# Nanobody mutations against a bacterial glutathione peroxidase

The surface this nanobody covers on its target, a bacterial protein annotated as glutathione peroxidase, combines hydrophobic side chains from several strands and a loop with a short helix and a scattering of acidic residues. Structures and outcomes alike are computed rather than measured, with each effect reflecting how a structure prediction model rates the interface.

Target sequence: MTDMNAQNETQARSQATHPELPDRLSIDPRSPHHVAAVFERDVGIRFNGKERHDVEEYCISEGWIKVPAGKTLDRKGQPLLLKLKGAVEPFYRD

Starting nanobody: QVQLVESGGGMVQPGGSLRLSCAASGFTFGDYAMSWVRRAPGKGPEWVSYISLLGWMTDYADSVKGRFTISRDNAKNTLYLQMNSLKPEDTALYYCARVVVVFGGREIDIWGQGTQVTVSS

Numbering runs sequentially along each chain, with no antibody scheme. At the start, the binder's CDR1 loop rests on target P29, and CDR2 gathers around target E40 in the helix. CDR3 reaches over the hydrophobic patch, pairs its backbone with target V43 and forms a salt bridge to target D42. Each candidate adds one binder mutation to the working design, meaning the best design so far.

## V102R

What happens when arginine replaces valine at position 102 of CDR3?

The candidate scores far below the starting design. Valine lies against target I27, whereas the arginine variant cannot be placed with confidence, leaving no new contacts to explain the drop. The working design is unchanged.

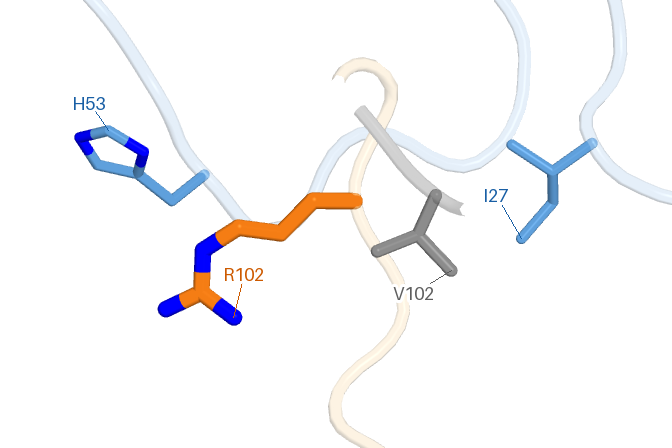
V102R is shown with the old side chain in gray, the new one in orange and target I27 and H53 in blue. Here and below, any dashes link polar atoms that lie close in one sampled model; the text counts only contacts that most of the models share.

## G55H

How does histidine fare in place of the glycine at 55 in CDR2?

It makes the nanobody far less likely to bind, by the model. Glycine only grazes target E40, and no reliable complex emerges with histidine. The turn may need glycine's small size or backbone freedom, and G55 stays.

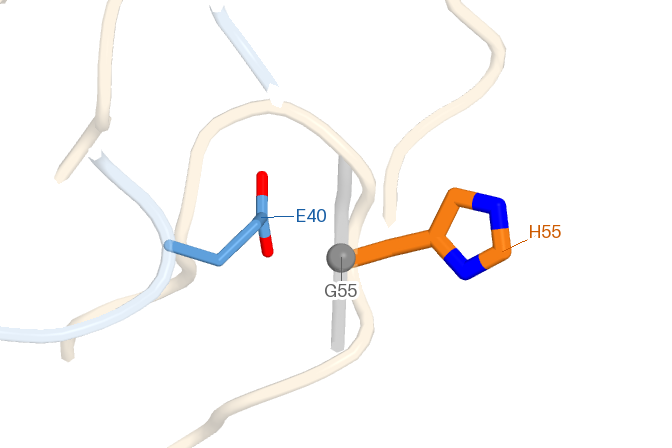
G55H is laid onto the earlier design's pose beside target E40.

## V101F

What does phenylalanine do at position 101 of CDR3?

It is expected to hurt badly. Valine sits against target F39, and with phenylalanine the binder's position becomes uncertain. Both side chains are hydrophobic, so the ring's size or shape is the likelier problem. Valine is retained.

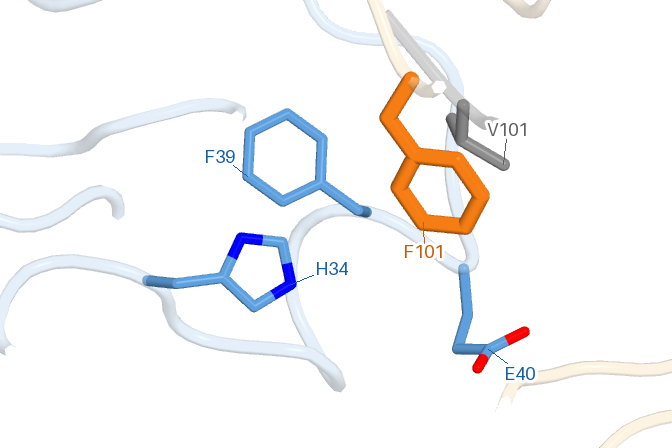
V101F appears with target H34, F39 and E40.

## F103Y

Does adding a hydroxyl to the CDR3 ring at 103 matter?

Yes, tyrosine scores far below the working design and is set aside. Phenylalanine nestles among target L25, I27, F39, V43, I45, V55 and Y58, while the variant has no dependable pose. Burying a hydroxyl in such a greasy pocket probably costs hydrogen bonds to water that the target cannot replace.

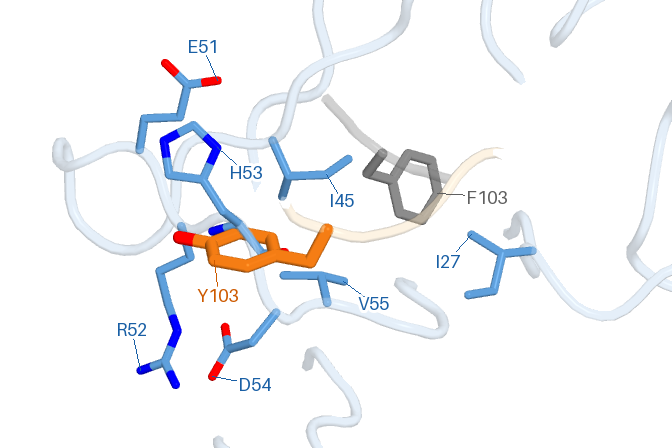
F103Y is overlaid on the earlier pose near target I27, I45 and V55.

## S52T

How does threonine compare with serine at position 52 of CDR2?

By the model, this candidate is much less likely to bind. Serine lies against target E40 and hydrogen-bonds to it. Threonine also has a hydroxyl, yet gives no trustworthy complex here, suggesting that its extra methyl group disturbs a close fit. Serine stays.

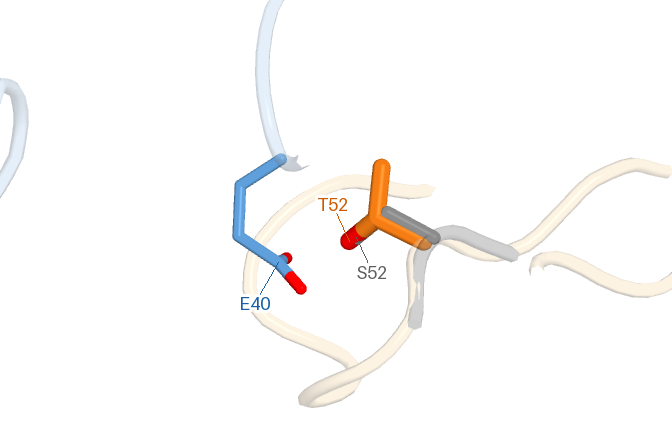
S52T is placed on the earlier pose next to target E40.

## D31Y

What comes of exchanging aspartate for tyrosine at 31 in CDR1?

The mutation is expected to help, and Y31 enters the working design. Both residues contact target P29, and elsewhere binder W56 picks up a contact with target A16. Aromatic rings often stack well on proline, so tyrosine may suit this loop better than a small charged group does, although its partner is the same.

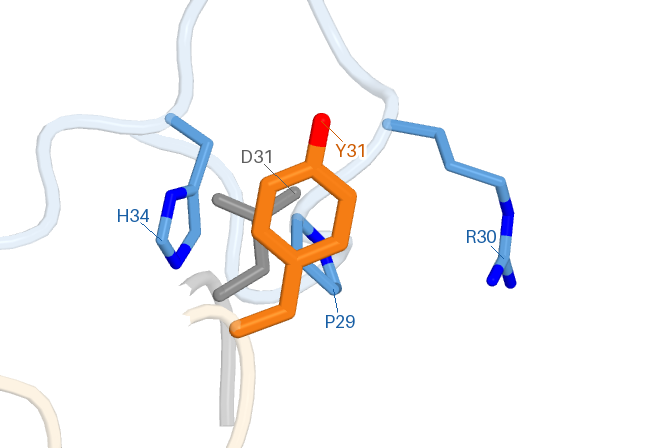
D31Y is shown with target P29, R30 and H34.

## S52F

What if position 52 carries phenylalanine?

The candidate falls far below the working design and is dropped. Phenylalanine cannot make serine's hydrogen bond to target E40, and the model finds no convincing placement. The missing hydroxyl and the added bulk could both contribute.

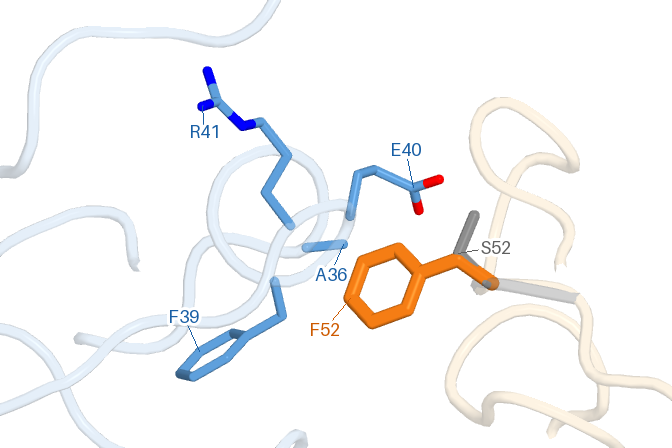
S52F is superimposed on the earlier pose with target A36, F39, E40 and R41.

## M57R

How does the design respond to arginine in place of methionine at 57 in CDR2?

It becomes more likely to bind, by the model. Methionine merely brushes target E40 and R41, whereas arginine forms a salt bridge with target D42, already a partner of binder R106. Turning a marginal contact into a charge pair plausibly explains the gain. R57 is carried forward with Y31.

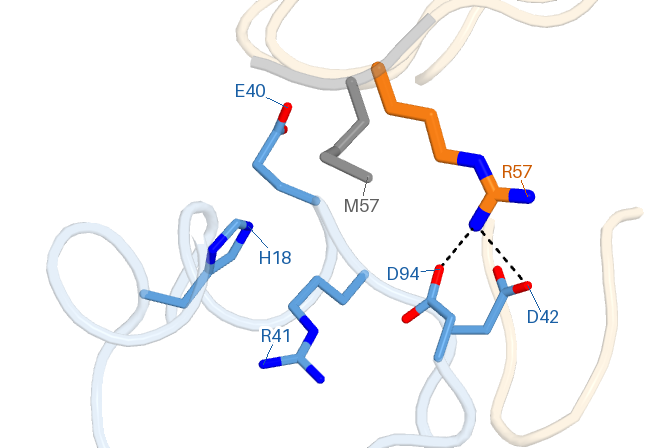
M57R is drawn with nearby target residues, including E40, R41 and D42.

## S52N

Where does asparagine at 52 leave the design?

It scores far below the version with serine, which is kept. Serine's hydrogen bond to target E40 gives way to an uncertain pose. Asparagine can donate hydrogen bonds too, so polarity alone seems insufficient, and length and geometry probably matter.

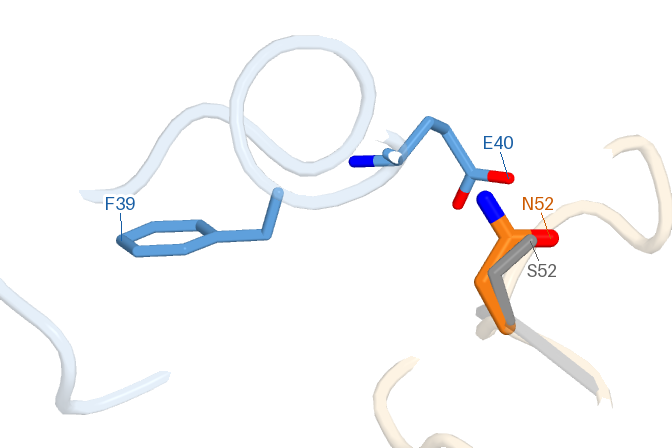
S52N is laid onto the earlier pose beside target F39 and E40.

## S52T with Y31 and R57

What does threonine at 52 do now that the binder carries Y31 and R57?

It is expected to hurt, so serine remains. This time the model places the binder, and threonine preserves both the packing and the hydrogen bond with target E40. However, binder R57 loses its salt bridge to target D42 and lies against the like-charged target R41. The extra methyl may exact its cost by unsettling a neighbor.

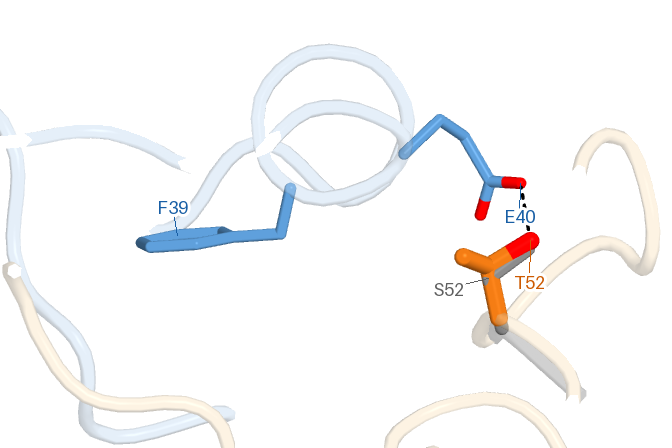
S52T appears alongside target F39 and E40.

## L54H

What is the effect of histidine replacing leucine at 54 in CDR2?

Binding becomes far less likely, by the model. Leucine covers target A36, A37 and E40 while its backbone hydrogen-bonds to that glutamate; the histidine variant has no reliable placement. The small nonpolar alanines of this helix probably suit an aliphatic partner better than a polar ring. L54 is kept.

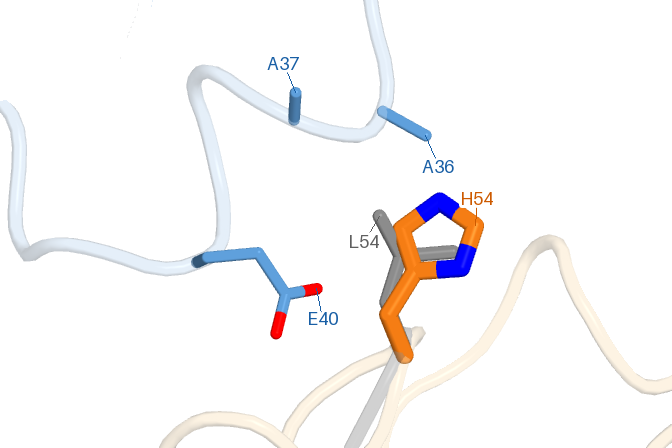
L54H is overlaid on the earlier pose with target A36, A37 and E40.

## L53V

How does shortening the CDR2 leucine at 53 to valine play out?

The candidate scores below the working design and is not adopted. The backbone hydrogen bond to target E40 survives, but leucine's contact with target A36 disappears. Valine seems too short to reach that part of the helix.

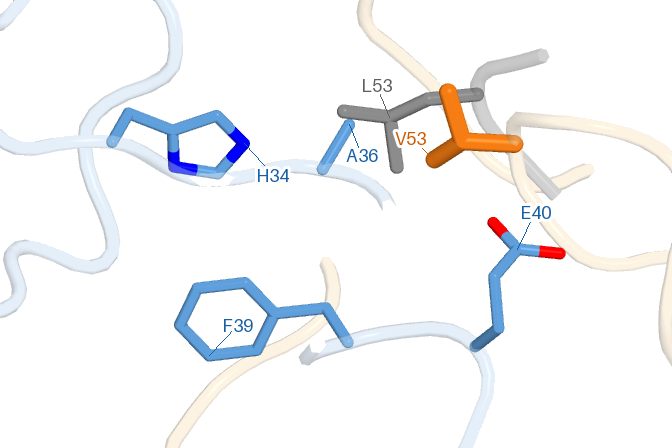
L53V is shown near target H34, A36, F39 and E40.

## L53A

And what about alanine at 53?

It is expected to hurt greatly, so leucine stays. Alanine likewise keeps the backbone bond to target E40 and loses target A36, and a contact gained between binder Y32 and target P29 does not make up the difference. The trend from leucine through valine to alanine suggests that hydrophobic volume matters here.

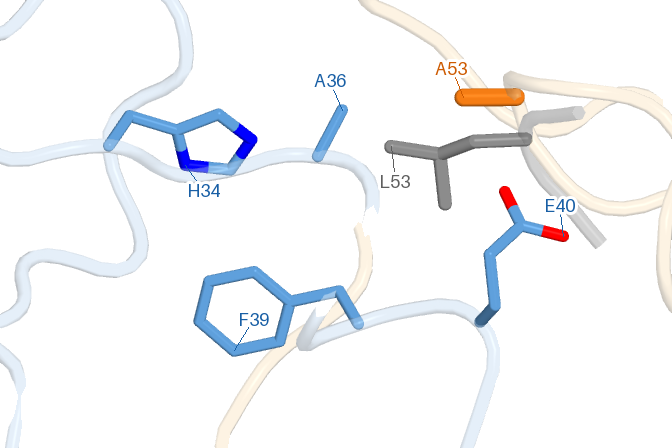
L53A is drawn with target H34, A36, F39 and E40.

## S52L

How does leucine do at position 52?

It scores far below serine, which remains in place. Leucine has no hydroxyl to offer target E40, and the complex cannot be modelled confidently. Threonine, asparagine, phenylalanine and leucine are all larger than serine, which points to a tight space best filled by a small hydrogen-bond donor.

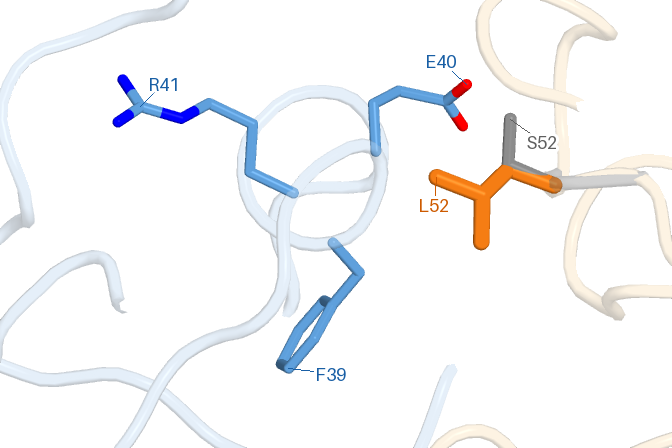
S52L is set on the earlier pose beside target F39, E40 and R41.

## W56G

What happens when the CDR2 tryptophan at 56 becomes glycine?

The candidate scores about level with the working design, which keeps W56. Tryptophan's packing against target H18, A37 and E40 is lost, but the backbone hydrogen bond to target E40 persists, and binder G55 gains one to the same residue. Either the ring contributes little or the new bond offsets its removal.

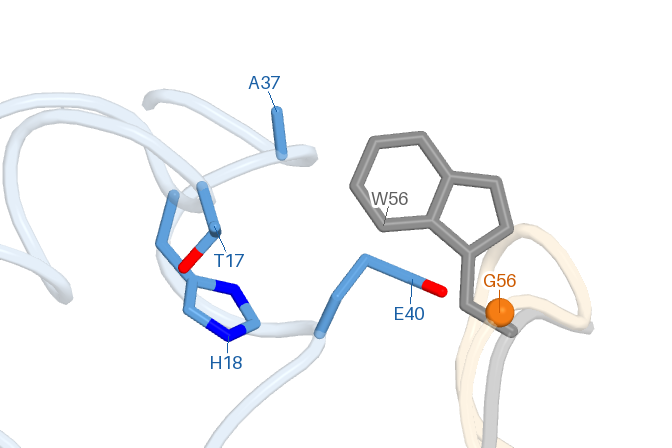
W56G appears with target T17, H18, A37 and E40.

## F103Y with Y31 and R57

How does tyrosine at 103 fare alongside binder Y31 and R57?

The nanobody is again far less likely to bind, by the model. Phenylalanine occupies the same hydrophobic pocket, now also touching target E56, and tyrosine leaves the pose unresolved. The changes in CDR1 and CDR2 apparently do nothing to accommodate the hydroxyl, and F103 stays.

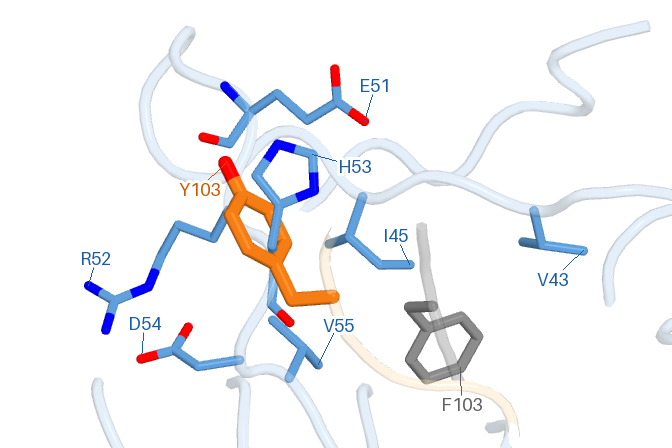
F103Y is laid onto the earlier pose near target V43, I45 and V55.

## V102R with Y31 and R57

What does arginine at 102 do in this same background?

It scores above the working design and is carried forward. Arginine keeps valine's contact with target I27 and adds a salt bridge to target E56, while binder G55 gains a backbone hydrogen bond to target E40. Its aliphatic stem can plausibly stand in for valine as its charged tip reaches the acid. The same mutation scores far below the starting design when made alone, so context matters, though the roles of binder Y31 and R57 cannot be separated.

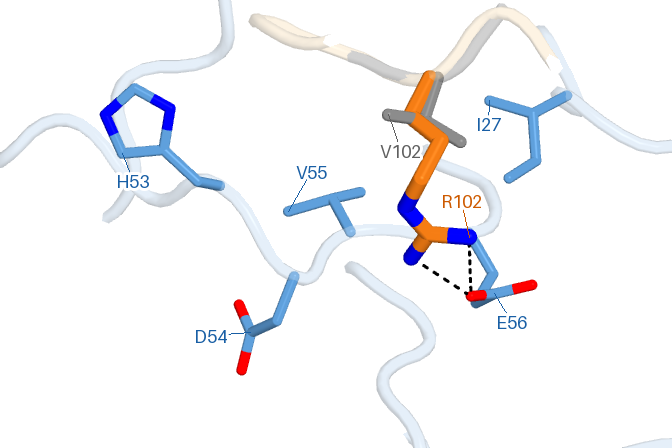
V102R is shown with target I27, H53, D54, V55 and E56.

## L54R

What follows from putting arginine at 54 in CDR2?

The mutation is expected to hurt severely and is left out. Arginine retains leucine's contacts with target A37 and E40, including the backbone bond, but loses target A36, and binder G55 loses its bond to target E40. No salt bridge appears despite the nearby acid. As with histidine, a polar group seems a poor match for this helix face.

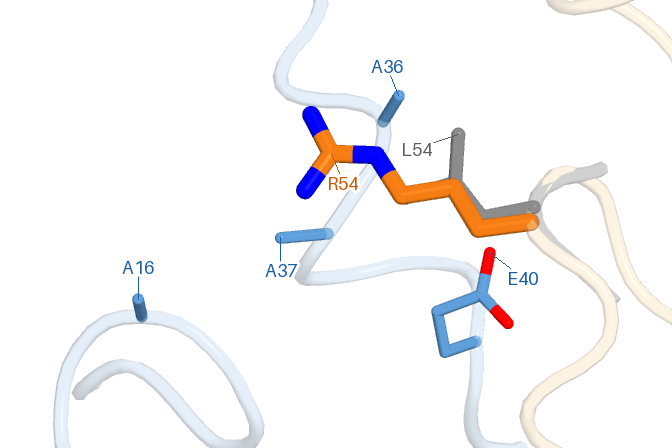
L54R is drawn beside target A16, A36, A37 and E40.

## F103Y with Y31, R57 and R102

How does tyrosine at 103 behave with binder R102 next door?

It scores far below the working design, which retains phenylalanine. The unmodified ring sits in the pocket lined by target L25, I27, F39 and their neighbors, while tyrosine again yields no credible pose. The same result in three backgrounds suggests that the pocket itself disfavors the hydroxyl.

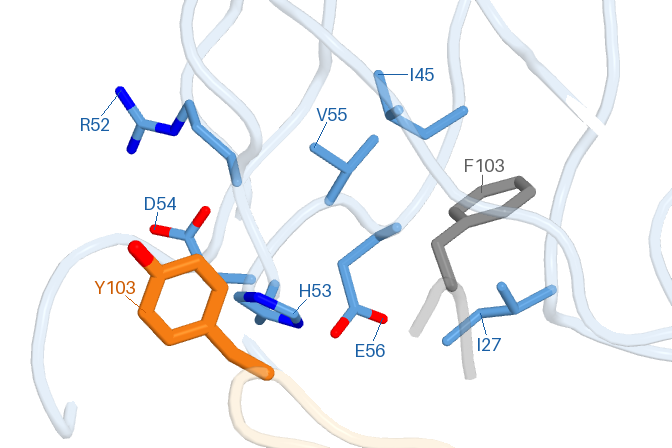
F103Y is superimposed on the earlier pose near target I27, I45, V55 and E56.

## D31Y, M57R and V102R together

The best design overall carries these three mutations. It scores far above the start, and its interface is predicted with confidence.

Final nanobody: QVQLVESGGGMVQPGGSLRLSCAASGFTFGYYAMSWVRRAPGKGPEWVSYISLLGWRTDYADSVKGRFTISRDNAKNTLYLQMNSLKPEDTALYYCARVVVRFGGREIDIWGQGTQVTVSS

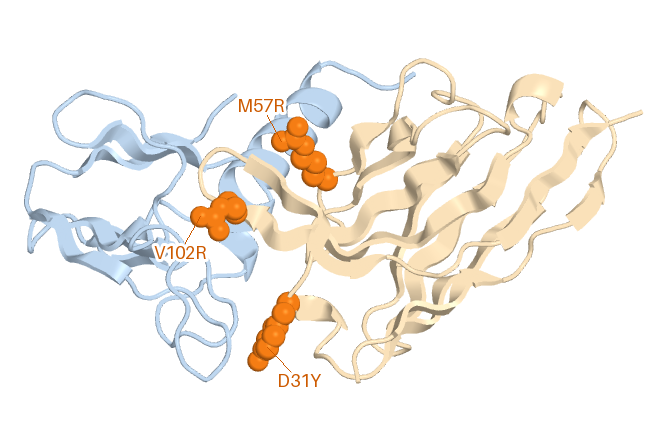
The whole final complex shows the target in pale blue, the binder in pale orange and the side chains changed from the start as orange spheres.

## What does this target want from a binder?

The predictions favor two anchors. In CDR3, binder F103 fills the hydrophobic pocket, supported by a compact V101 against target F39 and the G104 backbone paired with target V43. In CDR2, the small hydroxyl-bearing S52 and the backbone of binder residues 53 to 56 hydrogen-bond to target E40. Leucines at 53 and 54 cover the helix alanines and glycine is favored at 55, while the side chain at 56 appears dispensable.

Around these anchors, the model prefers tyrosine at binder position 31 against target P29, and arginines that can reach an acid: binder R57 joins R106 at target D42, and binder R102 meets target E56, a benefit seen only with Y31 and R57 present.

The predictions argue against a hydroxyl on the binder's ring at 103, an aromatic ring at 101, larger residues at 52 or 55, shorter ones at 53, and polar or charged ones at 54.